# Minibinder replacements against a Nocardioides MOSC domain-containing protein

The target is a MOSC domain-containing protein from unclassified Nocardioides.

Target sequence: MPQFAFDIADVVDLGDDHEGITLIGPPIGTSGGLEIGDTLLVPTVEGDHTPCECVGFPLVDLGPERASWVRVSVGGVMLDEVLVGARATRQA

Starting minibinder: QRPSLWVFNFEEESLDEVIDEAFEIMDEDGVSDKDKQIFKDAVTDAYYNGKVAPFNAPGFQVAYGGKILQLYRLA

The predicted pose of the binder on its target:
């Protein structure tokens, strides 16, 4: 399977019971698994990518129109640093 | 087992191929044949009828929309 990837459509902080920040958006095709502890290369507003640790899969309801979107929590990047509209990819 | 997420795109794989791959993942966790059949029936119904929230198996949750199946392993 190809490496896990998705386009970041939104970034949220889910608060007290959720570690890190949550990246939300449509996945890129069929992909191999993403596991807690895996590294996700997160695009930043400065134009580079920051390696971030996958820390959770919060199963928040996004409604029927966004049912295909993944929800992945990461540590090591701040909410305002993430470049929305760009693609995050699991590092091999 | 660590929690994990798998993504399947039905534009790239048939319903049967996706179910077989999901069953391989569930077999690693010892999911019963009964729960696998409930999962299969729910995903098949979602595939043909476009429903968004198919039935959950113990230790797994799924989301479906736009020909994308997300399989979350919760363990």

However plausible they look, the structures and binding effects here are predicted, not measured.

## The binder's first and fourth strands

What does L5E/E13K/Y72A do to the starting design? Computed binding goes down sharply. Binder L5, in strand 1, normally nestles against target F4, F57 and V70, while Y72, in strand 4, rests on target F57 and L59. The mutant cannot be placed reliably, perhaps because a charge enters this greasy patch as a ring leaves it.

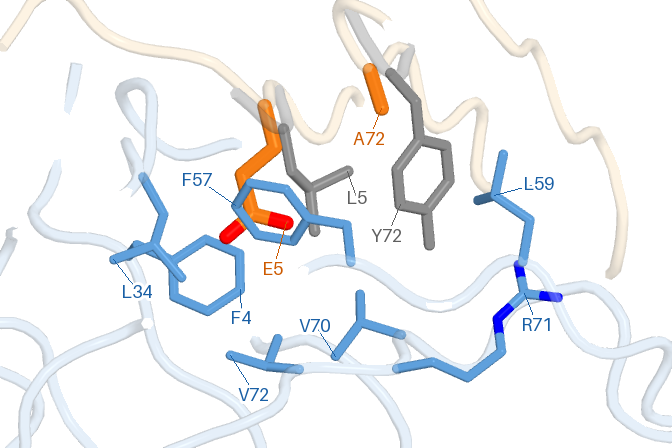
L5E and Y72A overlaid on the earlier pose near target F4, F57 and L59, with old side chains gray, new ones orange and target residues blue. Dashes in these pictures mark polar contacts in a single prediction; the description keeps to bonds found in a majority of the models.

How does N9D/Q37E/Q70N fare? It ranks far worse, with no dependable pose. Binder N9 lies against target G29 and T30, and Q70 hydrogen-bonds to target R71 and the backbone of A67, S68 and W69. The shorter asparagine may not reach those partners.

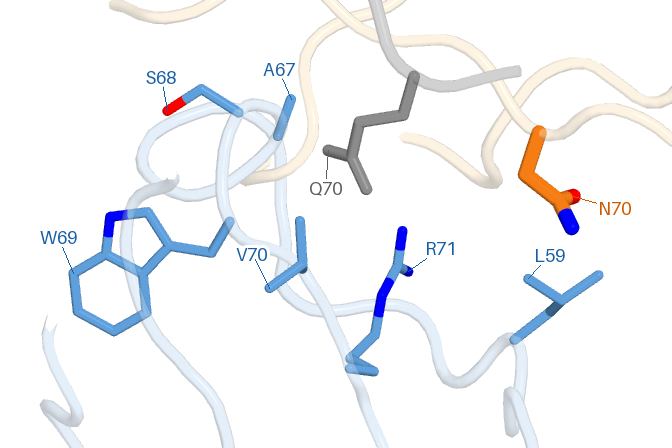
Q70N overlaid on the earlier pose beside target A67, S68, W69 and R71.

What about Q70N with different companions, in W6Y/F23L/Q70N? This is a large predicted loss, again leaving the pose uncertain. Binder W6 covers target G32 and G33, which a smaller ring might do less well. Helix residue F23 has no lasting target contact.

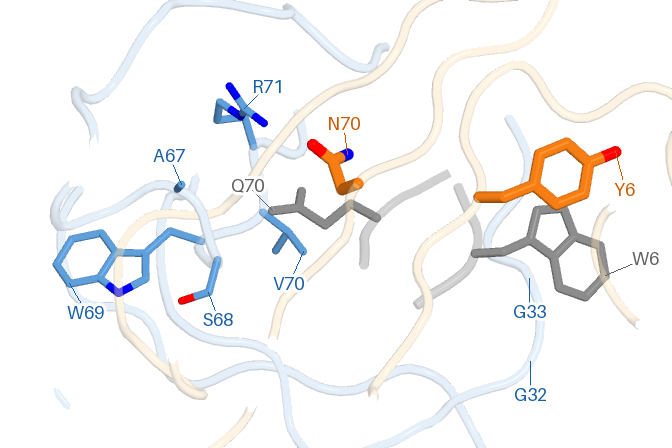
Q70N and W6Y overlaid on the earlier pose near target G32, G33 and S68.

Where does R2E/L5I/V7T rank? It ranks far worse, and no convincing complex emerges. Binder R2 lies against target E35, which could repel a glutamate. The other replacements reshape L5 and add polarity where binder V7 meets nonpolar target F4 and P27.

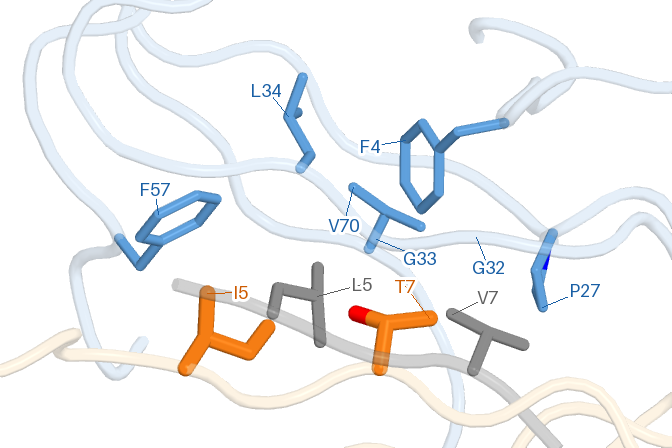
L5I and V7T near target F4, P27 and F57.

What follows from V7N/V52I/A63N? Computed binding drops steeply, with no trustworthy pose. An amide at binder position 7 plausibly suits target F4 and P27 poorly, though binder V52 and A63, both near target A67, change too.

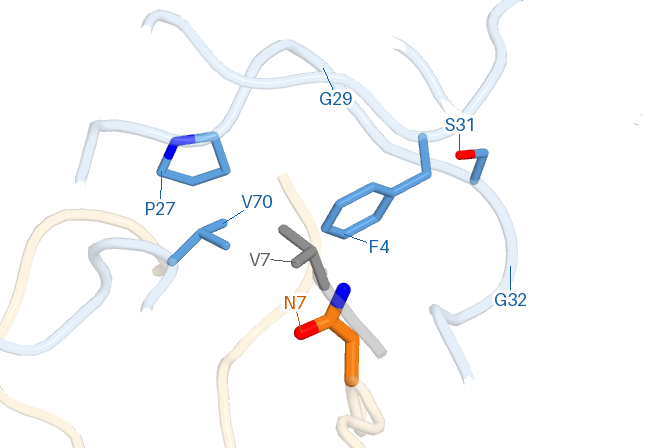
V7N beside target F4, P27 and S31.

How does L5Q/I68P/Q70A compare? It is computed to be strongly unfavorable, and its placement is unclear. Binder position 5 turns polar, and position 70 gives up its side-chain hydrogen bonds. Proline may also distort strand 4, where I68 touches target S68.

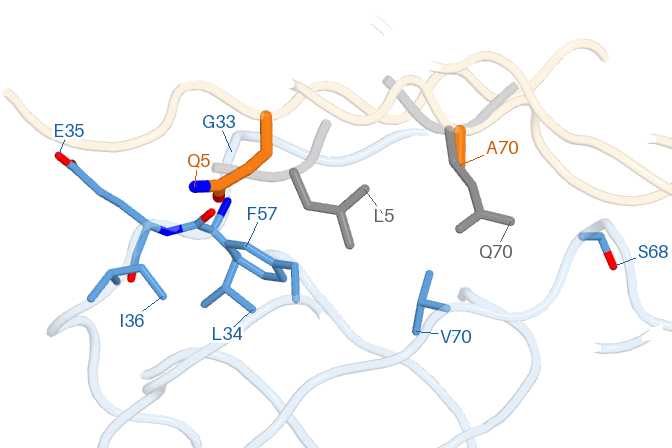
L5Q and Q70A overlaid on the earlier pose near target L34, F57 and V70.

What is the effect of F10L/K34E/Q70K? The predicted loss is large, and the pose is unresolved. Binder F10 and K34 make no persistent target contact, so suspicion falls on the new lysine near positively charged target R71, although effects on folding remain possible.

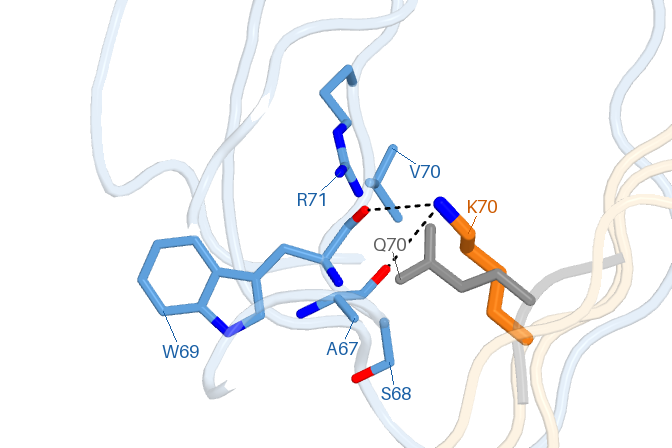
Q70K near target S68, V70 and R71.

What happens with I68L/Y72F? The mutant ranks far worse and has no reliable pose. Phenylalanine lacks the hydroxyl with which binder Y72 can hydrogen-bond to target R71, while leucine changes the shape facing target S68. Either could matter.

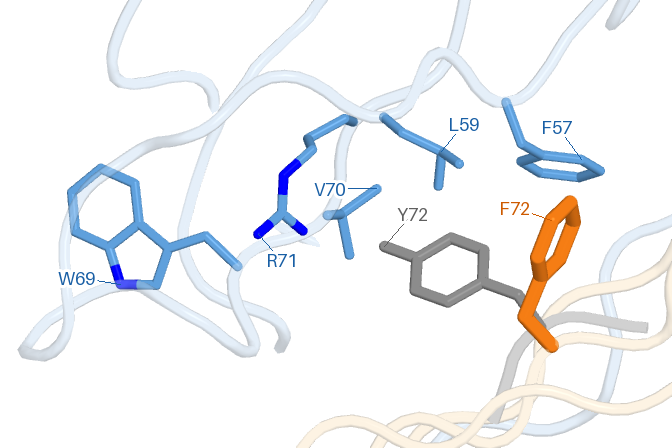
Y72F beside target F57, L59 and R71.

How does R2Q/L5N/Q70E turn out? Computed binding goes far down, without a credible pose. The binder gives up a positive charge beside target E35 and a hydrocarbon against F4 and F57. Glutamate at 70 also cannot donate hydrogen bonds to the target backbone as glutamine can.

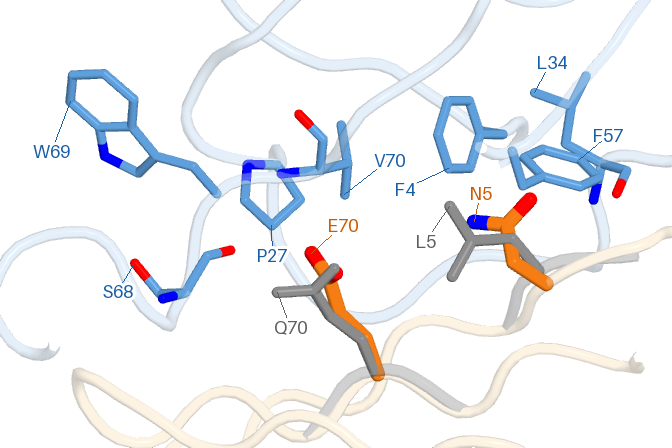
L5N and Q70E overlaid on the earlier pose near target F4, F57 and S68.

What does E13I/A57V/Q70L bring? It brings a predicted gain and becomes the working design. Binder L70 trades glutamine's hydrogen bonds for packing against target S68 and V70, and binder G65 gains a backbone hydrogen bond to S68. I13 only grazes target T30, and V57 has no steady contact. Nonpolar packing at 70 is a plausible cause, but it is not tested alone.

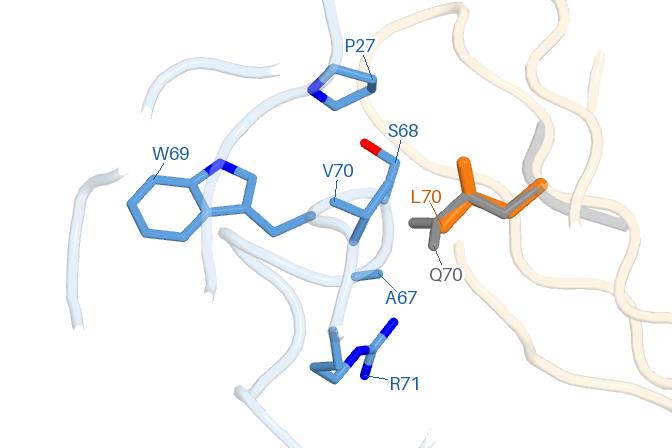
Q70L beside target S68, V70 and R71.

## The binder's strands and their neighboring loops

How does N9D/Y72K compare with this working design? Computed binding is about unchanged, so the mutant is not adopted. Binder D9 preserves the backbone hydrogen bond to target T30, which needs no particular side chain. K72 still leans on target F57 and bonds to its backbone, perhaps offsetting lost contacts with target L59, V70 and R71.

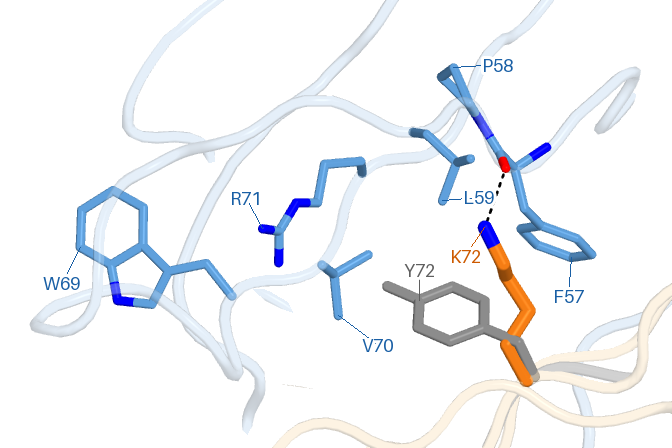
Y72K near target F57, L59 and R71.

What comes of L5A/E12L? A large predicted loss follows. Binder A5 retains the backbone pairing with target L34 and touches F4 and F57, but no longer reaches V70. In the loop after strand 1, L12 loses glutamate's hydrogen bond to the target T30 backbone. Looser packing and the missing bond may both contribute.

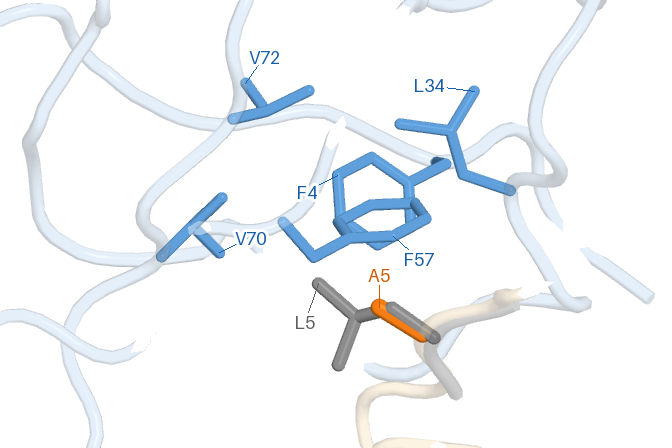
L5A among target F4, F57 and V70.

Where does S4F/L5V/V7L stand? It ranks far worse, with no well-defined pose. Binder position 4, which only brushes target L34, E35 and F57, grows bulky, while 5 shrinks and 7 lengthens. All the new residues are nonpolar, suggesting that strand 1 needs a matching shape as well.

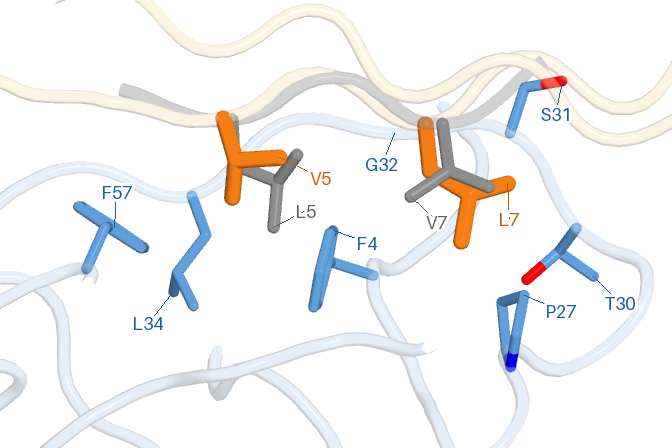
L5V and V7L near target F4, P27 and F57.

What does F8Q/I68L do? It is computed to be strongly unfavorable. Binder L68 keeps contact with target P27 but loses S68, and position 8 is marginal before and after. Strand 1 seems to shift, gaining hydrogen bonds to target G29 and G32, while binder R2 and P3 lose packing on target E35 and F57. Both mutants containing I68L rank far worse, but neither isolates it.

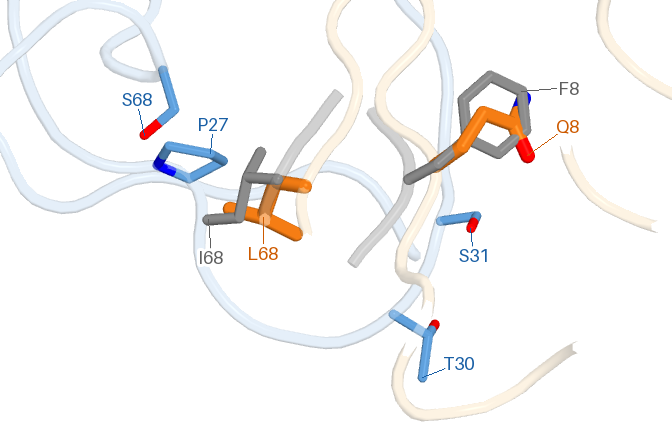
I68L and F8Q near target P27, S31 and S68.

And P3A/Q61H/Y64P? Computed binding goes up, making this the working design. Binder A3 keeps proline's packing on target I36 and F57 and its backbone bond to I36. In strand 3, H61 still meets target L59, and P64 skims target A67. The contacts do not explain the gain, since the binder loses R2's salt bridge to target E35 and G65's bond to target S68.

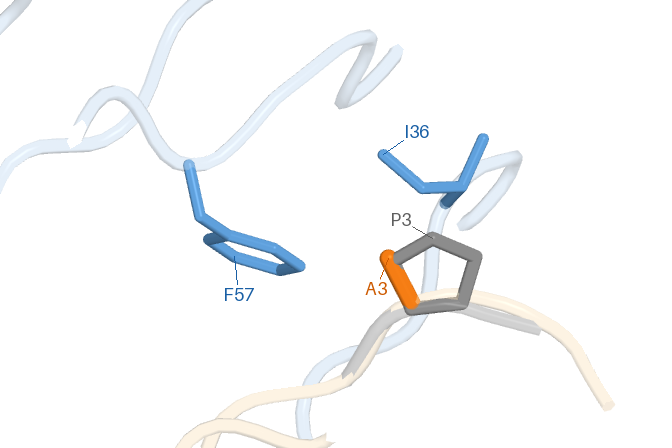
P3A beside target I36 and F57.

What results from G65K/L71F? The mutant ranks better and is carried forward. Binder loop residue G65 hardly reaches the target, whereas K65 lies against target A67 and S68 and hydrogen-bonds to the backbone of target P64. That added reach may help. Binder F71 has no steady contact, though I13 now settles against target T30 and L70 leaves target V70.

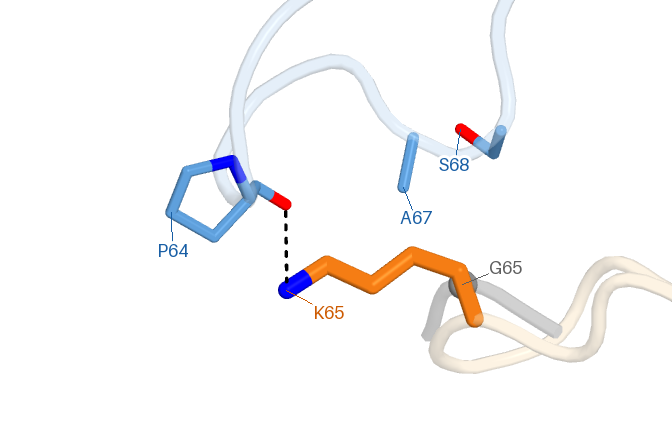
G65K near target P64, A67 and S68.

## Around target M1 and S68

How does F8Y/L70I perform? Computed binding goes down heavily. Binder I70 adds contact with target V70, but Y8 loses phenylalanine's packing on target M1. Binder E21 also leaves M1, I68 leaves target P27, and K65 loses its bond to target P64. These scattered losses may outweigh the new packing.

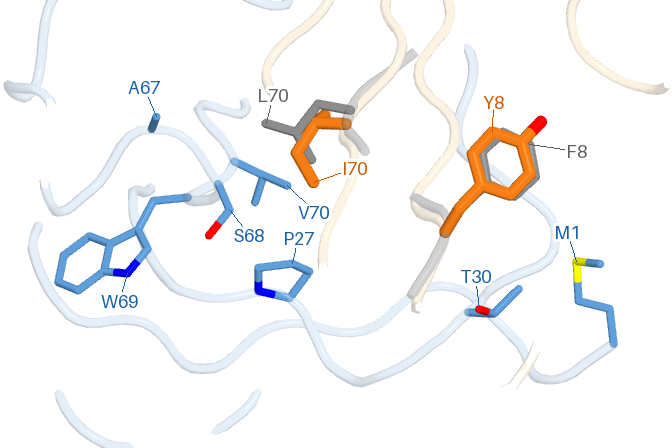
L70I and F8Y near target M1, T30, S68 and V70.

What is the outcome of N9D/I13E/L70N? It is a large predicted loss. Binder N70 hydrogen-bonds to the backbone of target S68 and W69, yet E13 scarcely reaches target T30 and binder V7 loses target F4. Since N9D is tolerated alongside Y72K, the polar replacements at 13 and 70 are likelier causes.

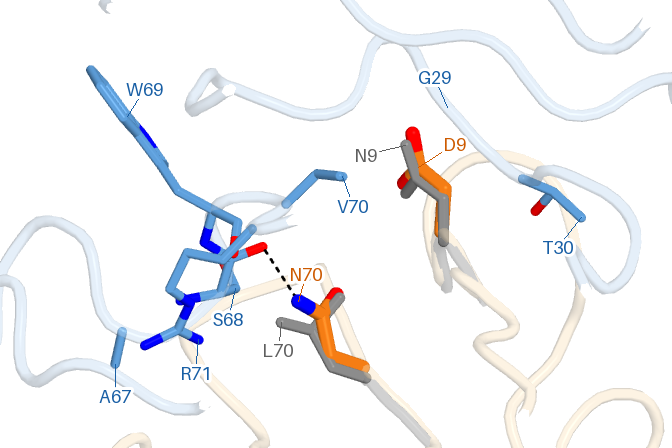
L70N and N9D near target G29, T30, S68 and W69.

What does E21L/K65T yield? It is computed to be favorable and becomes the working design. In the binder's first helix, L21 touches target M1 as glutamate did, and its hydrocarbon may suit methionine better. T65 keeps the packing on target A67 and S68 without lysine's bond to target P64, so that bond appears dispensable.

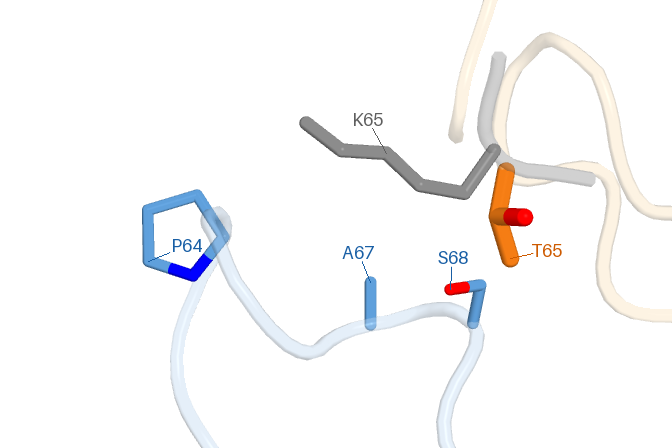
K65T near target P64, A67 and S68.

## The interface as a whole

The E21L/K65T mutant is the best design overall, ranking far better than the start with a confidently predicted interface. It carries P3A/E13I/E21L/A57V/Q61H/Y64P/G65T/Q70L/L71F.

Final sequence: QRASLWVFNFEEISLDEVIDLAFEIMDEDGVSDKDKQIFKDAVTDAYYNGKVAPFNVPGFHVAPTGKILLFYRLA

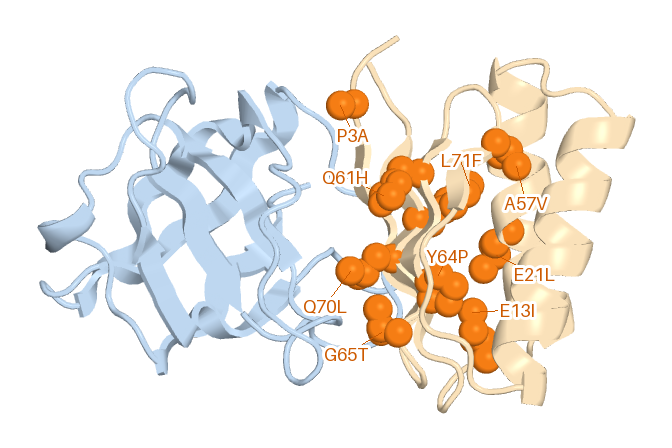
The final complex, with the target pale blue, the binder pale orange and side chains that differ from the start as orange spheres.

The predictions favor a binder whose residues 3, 5 and 7 pair backbone to backbone with target I36, L34 and S31. Leucine at 5 and valine at 7 fit the nonpolar surface formed by target F4, P27, F57 and V70. Every mutant altering either ranks far worse, although always with other replacements present.

Near target S68, the favored binder has isoleucine at 68, leucine at 70 and a side chain at 65 that reaches target A67 and S68. It also keeps R2 by target E35, W6 over G33 and a hydrogen-bonding E12 at T30, with nonpolar residues at 13 and 21 against target T30 and M1. Binder positions 9 and 72 appear more flexible, accepting aspartate and lysine together.

The predictions argue against polar or reshaped side chains at binder positions 5 and 7, against disturbing F8 or I68, and against giving up L70's packing for extra hydrogen bonds.